The target is the polymerase nucleotidyl transferase domain-containing protein from Cyanobacteriota, possibly one domain of it: MEGSCPPTTSTVAAIRRRKRDQRIVLLRQQASALLMDHPNAHLWLFGSWARGDWDAFSDVDLLAIAPSRGEANRLAEAVLEAGMADDVLALSDQEWQERRTGDDPYWRAIGRDALRLSQP
The binder is a nanobody of 126 residues, and we began from this sequence: QVQLVESGGGLVQAGGSLRLSCAASGRTFVLKAVGWFRQAQGKEREFVATINLRDGSTYYTNSVKGRFTISRDDATNTVYLQMNSLKPEDTAIYYCAAGYSSYFPYGISELDVNYWGQGTQVTVSS

Here is the predicted structure of the unmutated complex.
Amino acid sequence: MEGSCPPTTSTVAAIRRRKRDQRIVLLRQQASALLMDHPNAHLWLFGSWARGDWDAFSDVDLLAIAPSRGEANRLAEAVLEAGMADDVLALSDQEWQERRTGDDPYWRAIGRDALRLSQP
Amino acid sequence: QVQLVESGGGLVQAGGSLRLSCAASGRTFVLKAVGWFRQAQGKEREFVATINLRDGSTYYTNSVKGRFTISRDDATNTVYLQMNSLKPEDTAIYYCAAGYSSYFPYGISELDVNYWGQGTQVTVSS
């Protein structure tokens, strides 16, 4: 008897995963270019694209993280000017760490789901 | 480089009304939400209201729901806070606040604010 579950690579789930992966590759390329001018700064994806429950109308939501709030703000403006994201949250490294480990359910969810776009 | 300038504060009797204005200038295309915070003497600054500049949706802290209305005029880059049925506990410095994100299910937190105005005093006498 030759029974097996169909592979997920040709299903709606597999197609959606491929589209998400392609989008993340593009975002990482854009992040690399932007971060050339922003030393010690980082970009993270959050929201539905990071979770995987996105649709065609979902916003691109980014976190702009840097050693100081001023540096994070400069990165966030650059992201918005480049049209890379629809919304940007700008935080210092310390603020990001405090939000991720605090007791606000909204920020704890973001901390769990966020996907780093910057690379070494 | 965005500047926010509030106006419309003043002294008013309890039960009265005031309208605050927040005029934005500079690189305003980066702004995705505008809102209001207030700080009463001796208290922490607290969220009052916000408007999403993309879709016009609004959110209010519970103590002002039904009495305050936030609105905008895109032609003049101005956001308004209409304050009706004012109470002495509404006495505070009111600050315009703006941010790069439009998604705040509980309003804008101070940590999400990218630009602040200088504040305008509202005093409600009994």

Residues were numbered in sequence along each chain, so the nanobody numbers do not follow an antibody scheme. Domains of this family transfer nucleotides onto other molecules.

Let me show you the site first. On the target, one side was strongly acidic: D59, D61, D86 and D87 in loops, with E77 and E81 on a nearby helix. Beside these lay greasy surface, L80 on the helix and L89 and L91 on a strand. Further along came R69, N73, R99, Y106 and W107, a mix of positive, polar and aromatic groups. So there was something here for charge and something for hydrophobic side chains.

Everything that follows, structures and outcomes alike, was computed, and only an experiment could confirm it. The starting design had no confidently predicted pose, so we could not say what its residues touched. Each trial was built on the best design so far and compared with it.

## Trial 1: F29H

The first mutation was in CDR1, the first binding loop, where an aromatic phenylalanine became a smaller, polar histidine. With no reliable starting pose, the old contacts of F29 were unknown.

Predicted affinity was essentially unchanged, and the starting design stayed in place. In the model, H29 formed a hydrogen bond to the target's E81. A polar side chain suits an acidic neighbor, but this one contact probably added too little to matter.

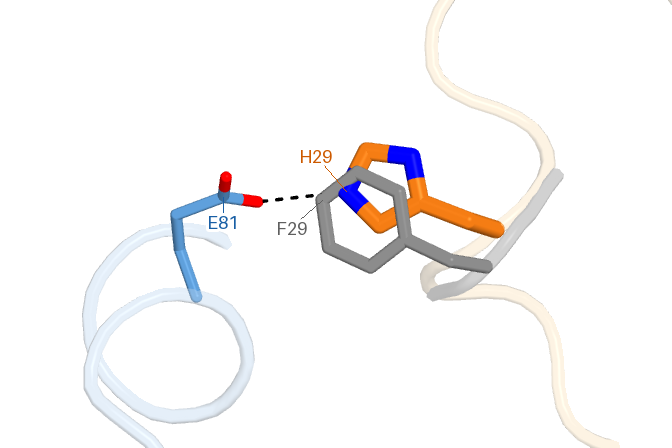
Close-up of F29H beside the target's E81, with the old side chain in gray, the new one in orange and the target's residues in blue. Only one of the repeated predictions is pictured each time, with dashes for its possible hydrogen bonds; the text counts only contacts that most of the models share.

## Trial 2: Y103K

Next we moved to CDR3, the long third loop, and replaced the tyrosine at 103 with lysine. Again, the old contacts could not be stated.

This variant was predicted to bind more tightly, and it became the best design so far. K103 now sat among the target's D59, D61 and D87, with salt bridges to all three. The likely reason is simple: a positive charge had been placed in a cluster of negative ones.

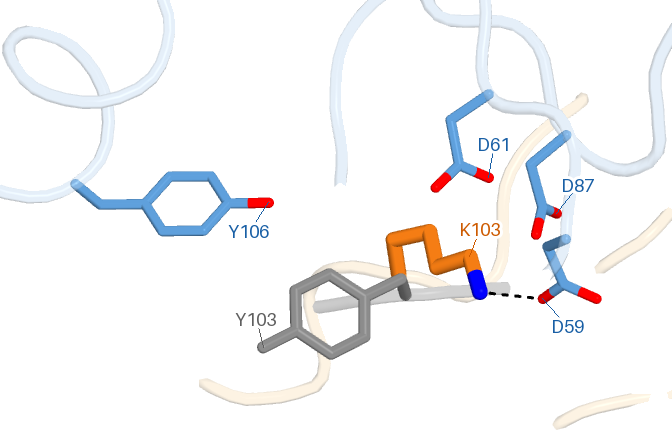
Close-up of Y103K with the target's D59, D61, D87 and Y106.

## Trial 3: V30L

Back in CDR1, V30 rested against the target's E77. The mutation lengthened it by one carbon, to leucine.

Predicted affinity rose again, and V30L was carried forward with Y103K. L30 reached E77, L80 and E81, and the larger hydrophobic side chain probably covered more of this helix. Other contacts shifted too. K32 gained a hydrogen bond to the backbone of D86, while R54 in CDR2 lost its salt bridges with D59 and D87.

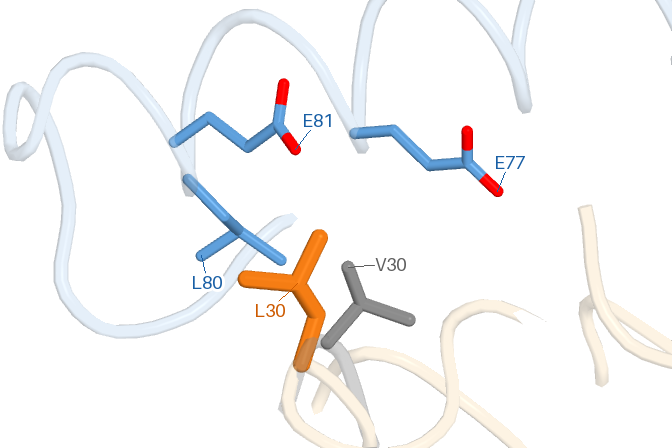
Close-up of V30L with the target's E77, L80 and E81.

## Trial 4: R27L, F29P, S101D and S102D

Here four mutations came together. In CDR1, R27 made salt bridges with the target's E77 and E81, and F29 lightly met E81. In CDR3, S101 lay against D87, and S102 made a hydrogen bond to D87 through its backbone.

The combination was expected to reduce affinity severely, so the best design so far stayed as it was. No reliable pose remained from which to read new contacts. The set removed one positive charge and added two negative ones facing an acidic surface, which may explain the drop, though the four effects cannot be separated.

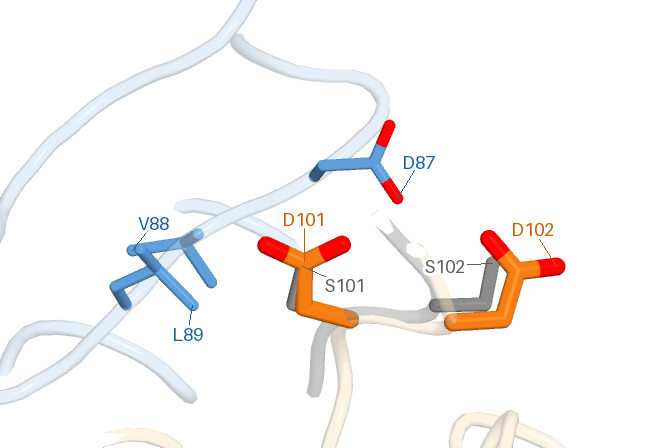
Close-up of S101D and S102D with the target's D87, V88 and L89.

## Trial 5: Y100H

Y100, in CDR3, was a busy residue. It lay against the target's A76, E77 and L80, made a hydrogen bond to E77, and paired backbone to backbone with V88. This trial changed it alone, to histidine.

The variant was predicted to bind more weakly and was not kept. H100 still met E77 and L80 and kept the backbone bond to V88, but it lost A76 and the hydrogen bond to E77. The smaller ring probably covered less of the helix. R54 regained a salt bridge with D59, and that evidently did not make up the difference.

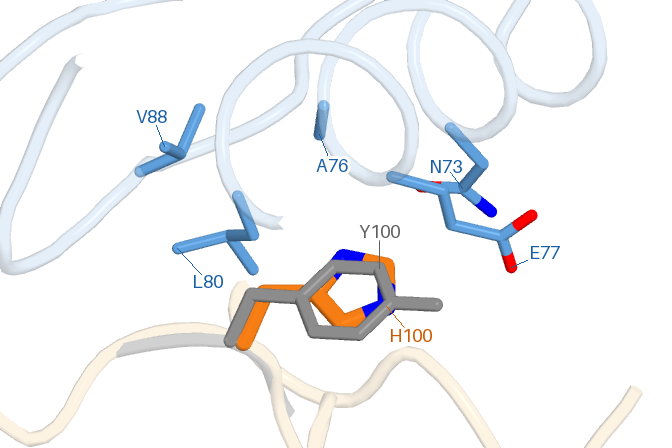
Close-up of Y100H with the target's N73, A76, E77, L80 and V88.

## Trial 6: R27S, Y100H, L111I and N114D

Y100H returned with three companions. R27 still bridged E77 and E81, and Y100 had the contacts just described. L111 sat against the target's L91, R99 and W107, while N114 made hydrogen bonds to N73 through both its backbone and its side chain.

Predicted affinity fell steeply, and none of the four was carried forward. The pose was no longer reliable. Y100H had already been unfavorable alone, and losing the positive charge of R27 beside two glutamates may have added to the harm, but this trial cannot divide the blame.

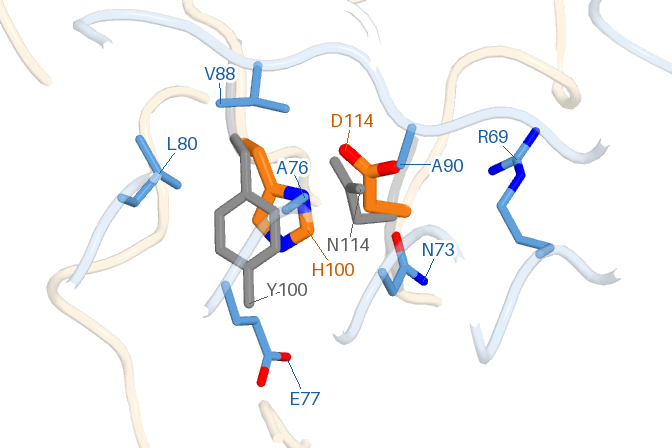
Close-up of Y100H and N114D with the target's R69, N73, A76, E77, L80, V88 and A90.

## Trial 7: E110D

E110, in CDR3, had no lasting contact with the target. The mutation shortened its side chain and kept its negative charge.

The prediction hardly moved, and the best design so far was retained. D110 came only fleetingly near the target's R69. Elsewhere, R54 regained salt bridges with D59 and D87, and the binder's Y106 settled against the target's own Y106. Those gains brought no predicted benefit, and the contacts do not tell us why.

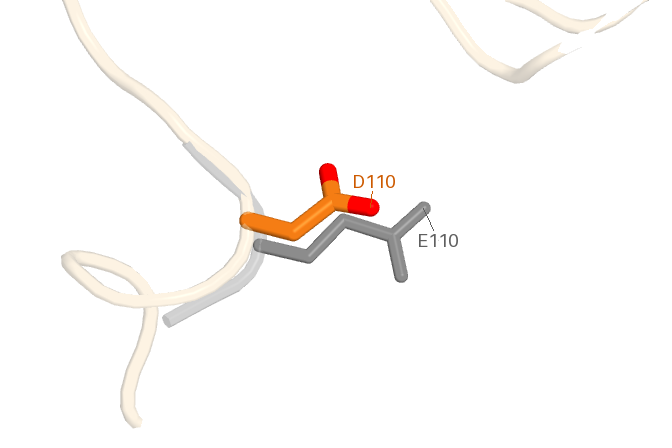
Close-up of E110D, with no target residue close enough to be drawn.

## Trial 8: S101F, S102D, N114S and Y115S

Four CDR3 mutations this time. S101 lay against D87, and S102 held D87 through its backbone. N114 bonded to N73, and Y115 rested on N73 and made a hydrogen bond to E77.

This set was predicted to bind far more weakly, and it was set aside. F101 did find new surface on the target's F46, D87 and L89, and S114 kept both kinds of hydrogen bond to N73. But S115 had no steady contact, R27 lost its bridge to E77, and D102 put a negative charge close to D87. That repulsion is a plausible contributor, not an isolated cause.

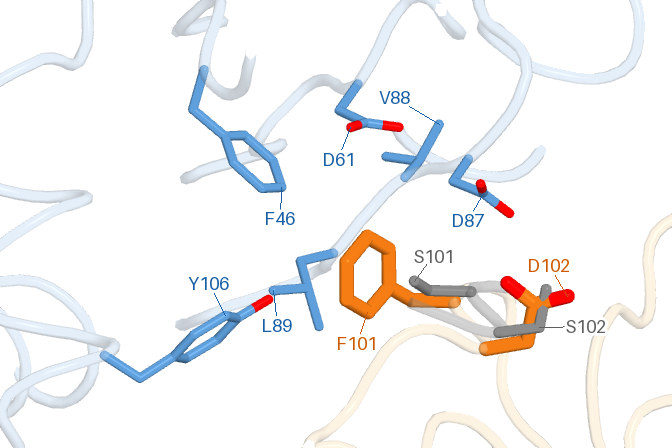
Close-up of S101F and S102D with the target's F46, D61, D87, V88, L89 and Y106.

## Trial 9: S102A, G107R, L111I and D112Y

Another four in CDR3. S102 made its backbone hydrogen bond to D87, and G107 had no steady contact. L111 sat on L91, R99 and W107, and D112 lay against L89.

Together they were expected to enhance affinity, and all four were carried forward. A102 made only slight contact with D87, and R107 still touched nothing steadily. I111 kept its neighbors and added a backbone hydrogen bond to R69. Y112 stayed on L89, where an aromatic ring probably suits a greasy leucine better than a charged aspartate does. Still, the gain belongs to the group.

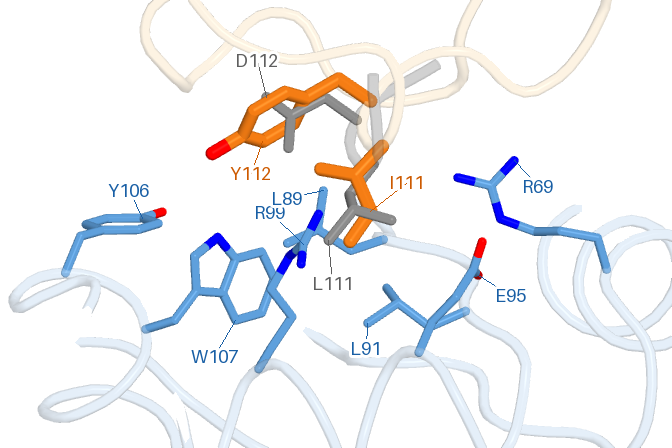
Close-up of L111I and D112Y with the target's R69, L89, L91, E95, R99, Y106 and W107.

## Trial 10: R27T, Y100R, S101L and Y112V

In the updated design, R27 bridged E81, and Y100 rested on A76, E77 and L80 with its hydrogen bond to E77. S101 lay against D87, and Y112 covered L89. All four were changed at once.

Predicted affinity dropped sharply, so the best design so far was unchanged. No dependable pose was left to interpret. Two aromatic rings had gone from the interface, along with the charge of R27, and any of these losses might have contributed.

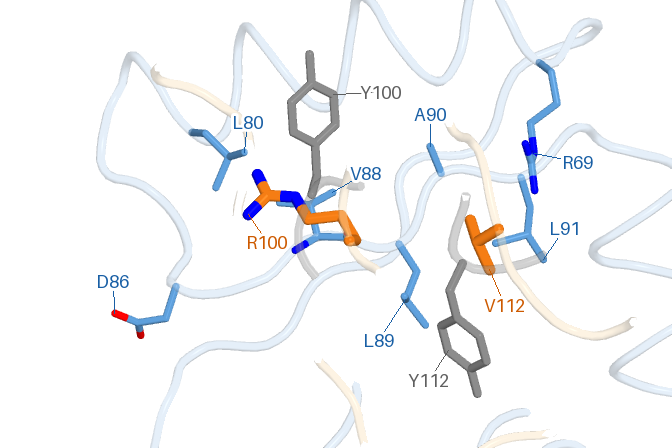
Close-up of Y100R and Y112V, with the variant laid onto the earlier design's pose, and the target's R69, L80, D86, V88, L89, A90 and L91.

## Trial 11: G99M

G99 sits at the start of CDR3 and made no steady contact with the target. A single mutation gave it a long, hydrophobic side chain.

The variant was predicted to bind much more tightly and became the best design so far. Yet M99 did not touch the target steadily either. What changed lay further along the loop: P105 now rested on the target's Y106, and Y112 reached W107. Those contacts go along with the gain, but they do not explain how residue 99 produced it.

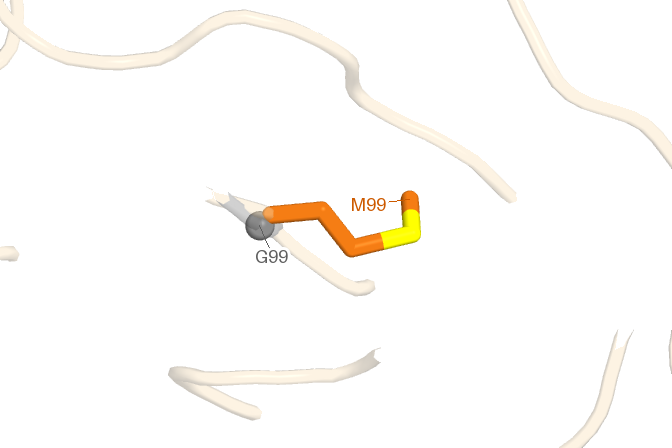
Close-up of G99M, with no target residue close enough to be drawn.

## Trial 12: L30Y

We returned to position 30, where L30 covered E77, L80 and E81. The mutation exchanged leucine for the larger, aromatic tyrosine.

Predicted affinity stayed level, and L30 was kept. Y30 covered the same three residues. Around it, R27 came to rest on E77 and Y100 on N73, while Y100 and Y115 both lost their hydrogen bonds to E77. Gains and losses may simply have balanced.

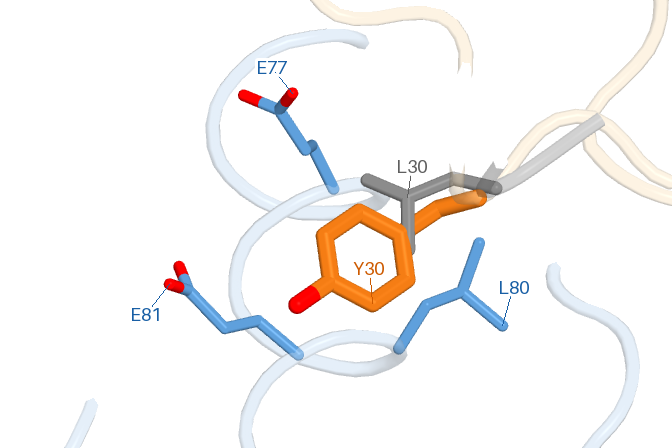
Close-up of L30Y with the target's E77, L80 and E81.

## Trial 13: L30S, S101F, V113Y and N114G

L30 had the contacts we just saw. S101 touched D87 and made a hydrogen bond to it, V113 bonded to R69 through its backbone, and N114 both touched N73 and bonded to it through backbone and side chain.

The combination was expected to reduce affinity greatly, and it was not adopted. Its pose could not be trusted. L30S took away hydrophobic cover and N114G removed a polar side chain, so either could have hurt, but nothing here isolates them.

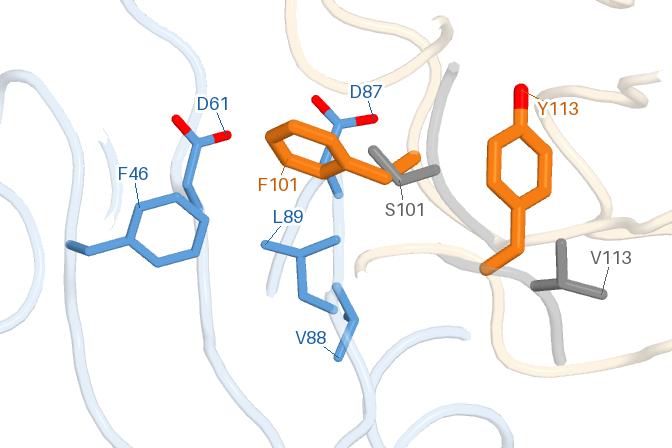
Close-up of S101F and V113Y with the target's F46, D61, D87, V88 and L89.

## Trial 14: P105L

P105 rested on the target's Y106. Leucine, also hydrophobic, took its place.

This variant was predicted to bind more weakly, and P105 stayed. L105 had no steady contact with the target. New contacts appeared nearby, K103 against D61, F104 against L89, and a hydrogen bond from Y112 to W107, but they did not compensate. The lost cover on Y106 is the likeliest reason.

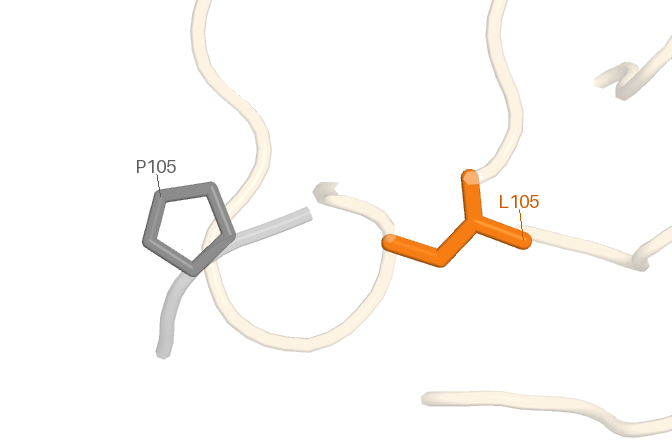
Close-up of P105L, with the old binder laid onto the new pose and no target residue close enough to be drawn.

## Trial 15: I111S

I111 lay against L91, E95, R99 and W107, and its backbone bonded to R69. The mutation put a small, polar serine there.

Predicted affinity fell by a large margin, and I111 was retained. S111 made a hydrogen bond to R99, but the hydrophobic contacts were gone. Serine was probably too small and too polar to fill that place.

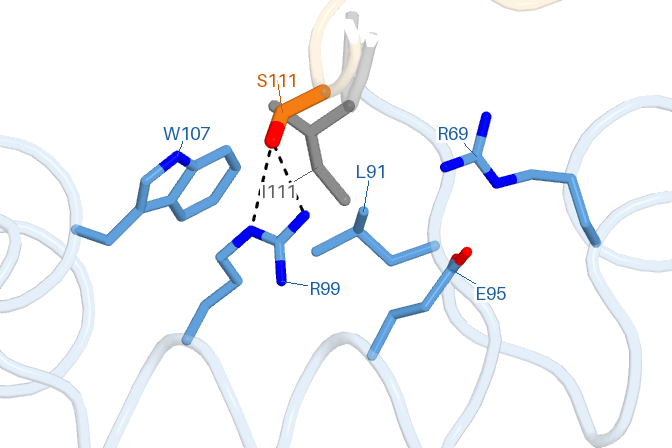
Close-up of I111S with the target's R69, L91, E95, R99 and W107.

## The final design

The overall best was therefore the design from trial 11, carrying V30L, G99M, S102A, Y103K, G107R, L111I and D112Y. It was predicted to bind far more tightly than the start, with a confident pose: QVQLVESGGGLVQAGGSLRLSCAASGRTFLLKAVGWFRQAQGKEREFVATINLRDGSTYYTNSVKGRFTISRDDATNTVYLQMNSLKPEDTAIYYCAAMYSAKFPYRISEIYVNYWGQGTQVTVSS

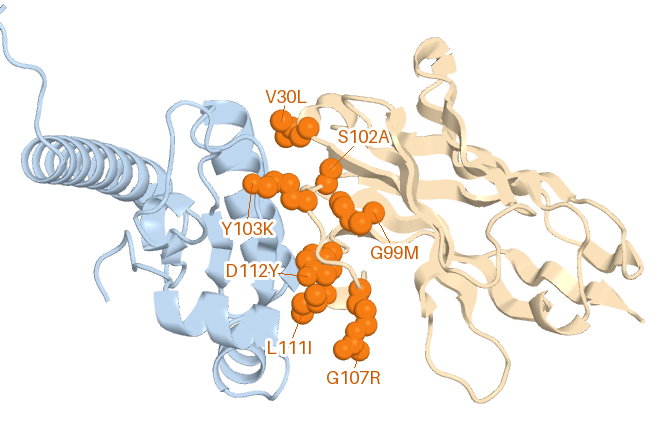
The whole final complex, with the target in pale blue, the binder in pale orange and the side chains that differ from the start as orange spheres.

## What this target wants from a binder

The predictions favor positive charge facing the acidic patch. K103 was the clearest case, tested alone. R27 fits the same pattern, though it was replaced only in groups. Negative charge at 101 or 102 looks best avoided, with the same caution.

They also favor hydrophobic side chains in a few exact places. Position 30 wanted a side chain large enough to cover the helix, and leucine and tyrosine did equally well. Position 111 wanted leucine or isoleucine, not serine. Position 105 favored proline over leucine, so greasiness alone was not enough. Position 100 favored tyrosine, which offers both a ring and a hydrogen bond to E77. Tyrosine at 112 looks suitable over L89 and W107, but it was never tested alone.

N114 and Y115 served N73 and E77, and keeping them seems prudent, although they too were changed only in groups. Positions 29 and 110 tolerated the single changes tried. And methionine at 99 is worth remembering: a residue with no steady contact of its own gave a large predicted gain, so the interface is not the only place to look.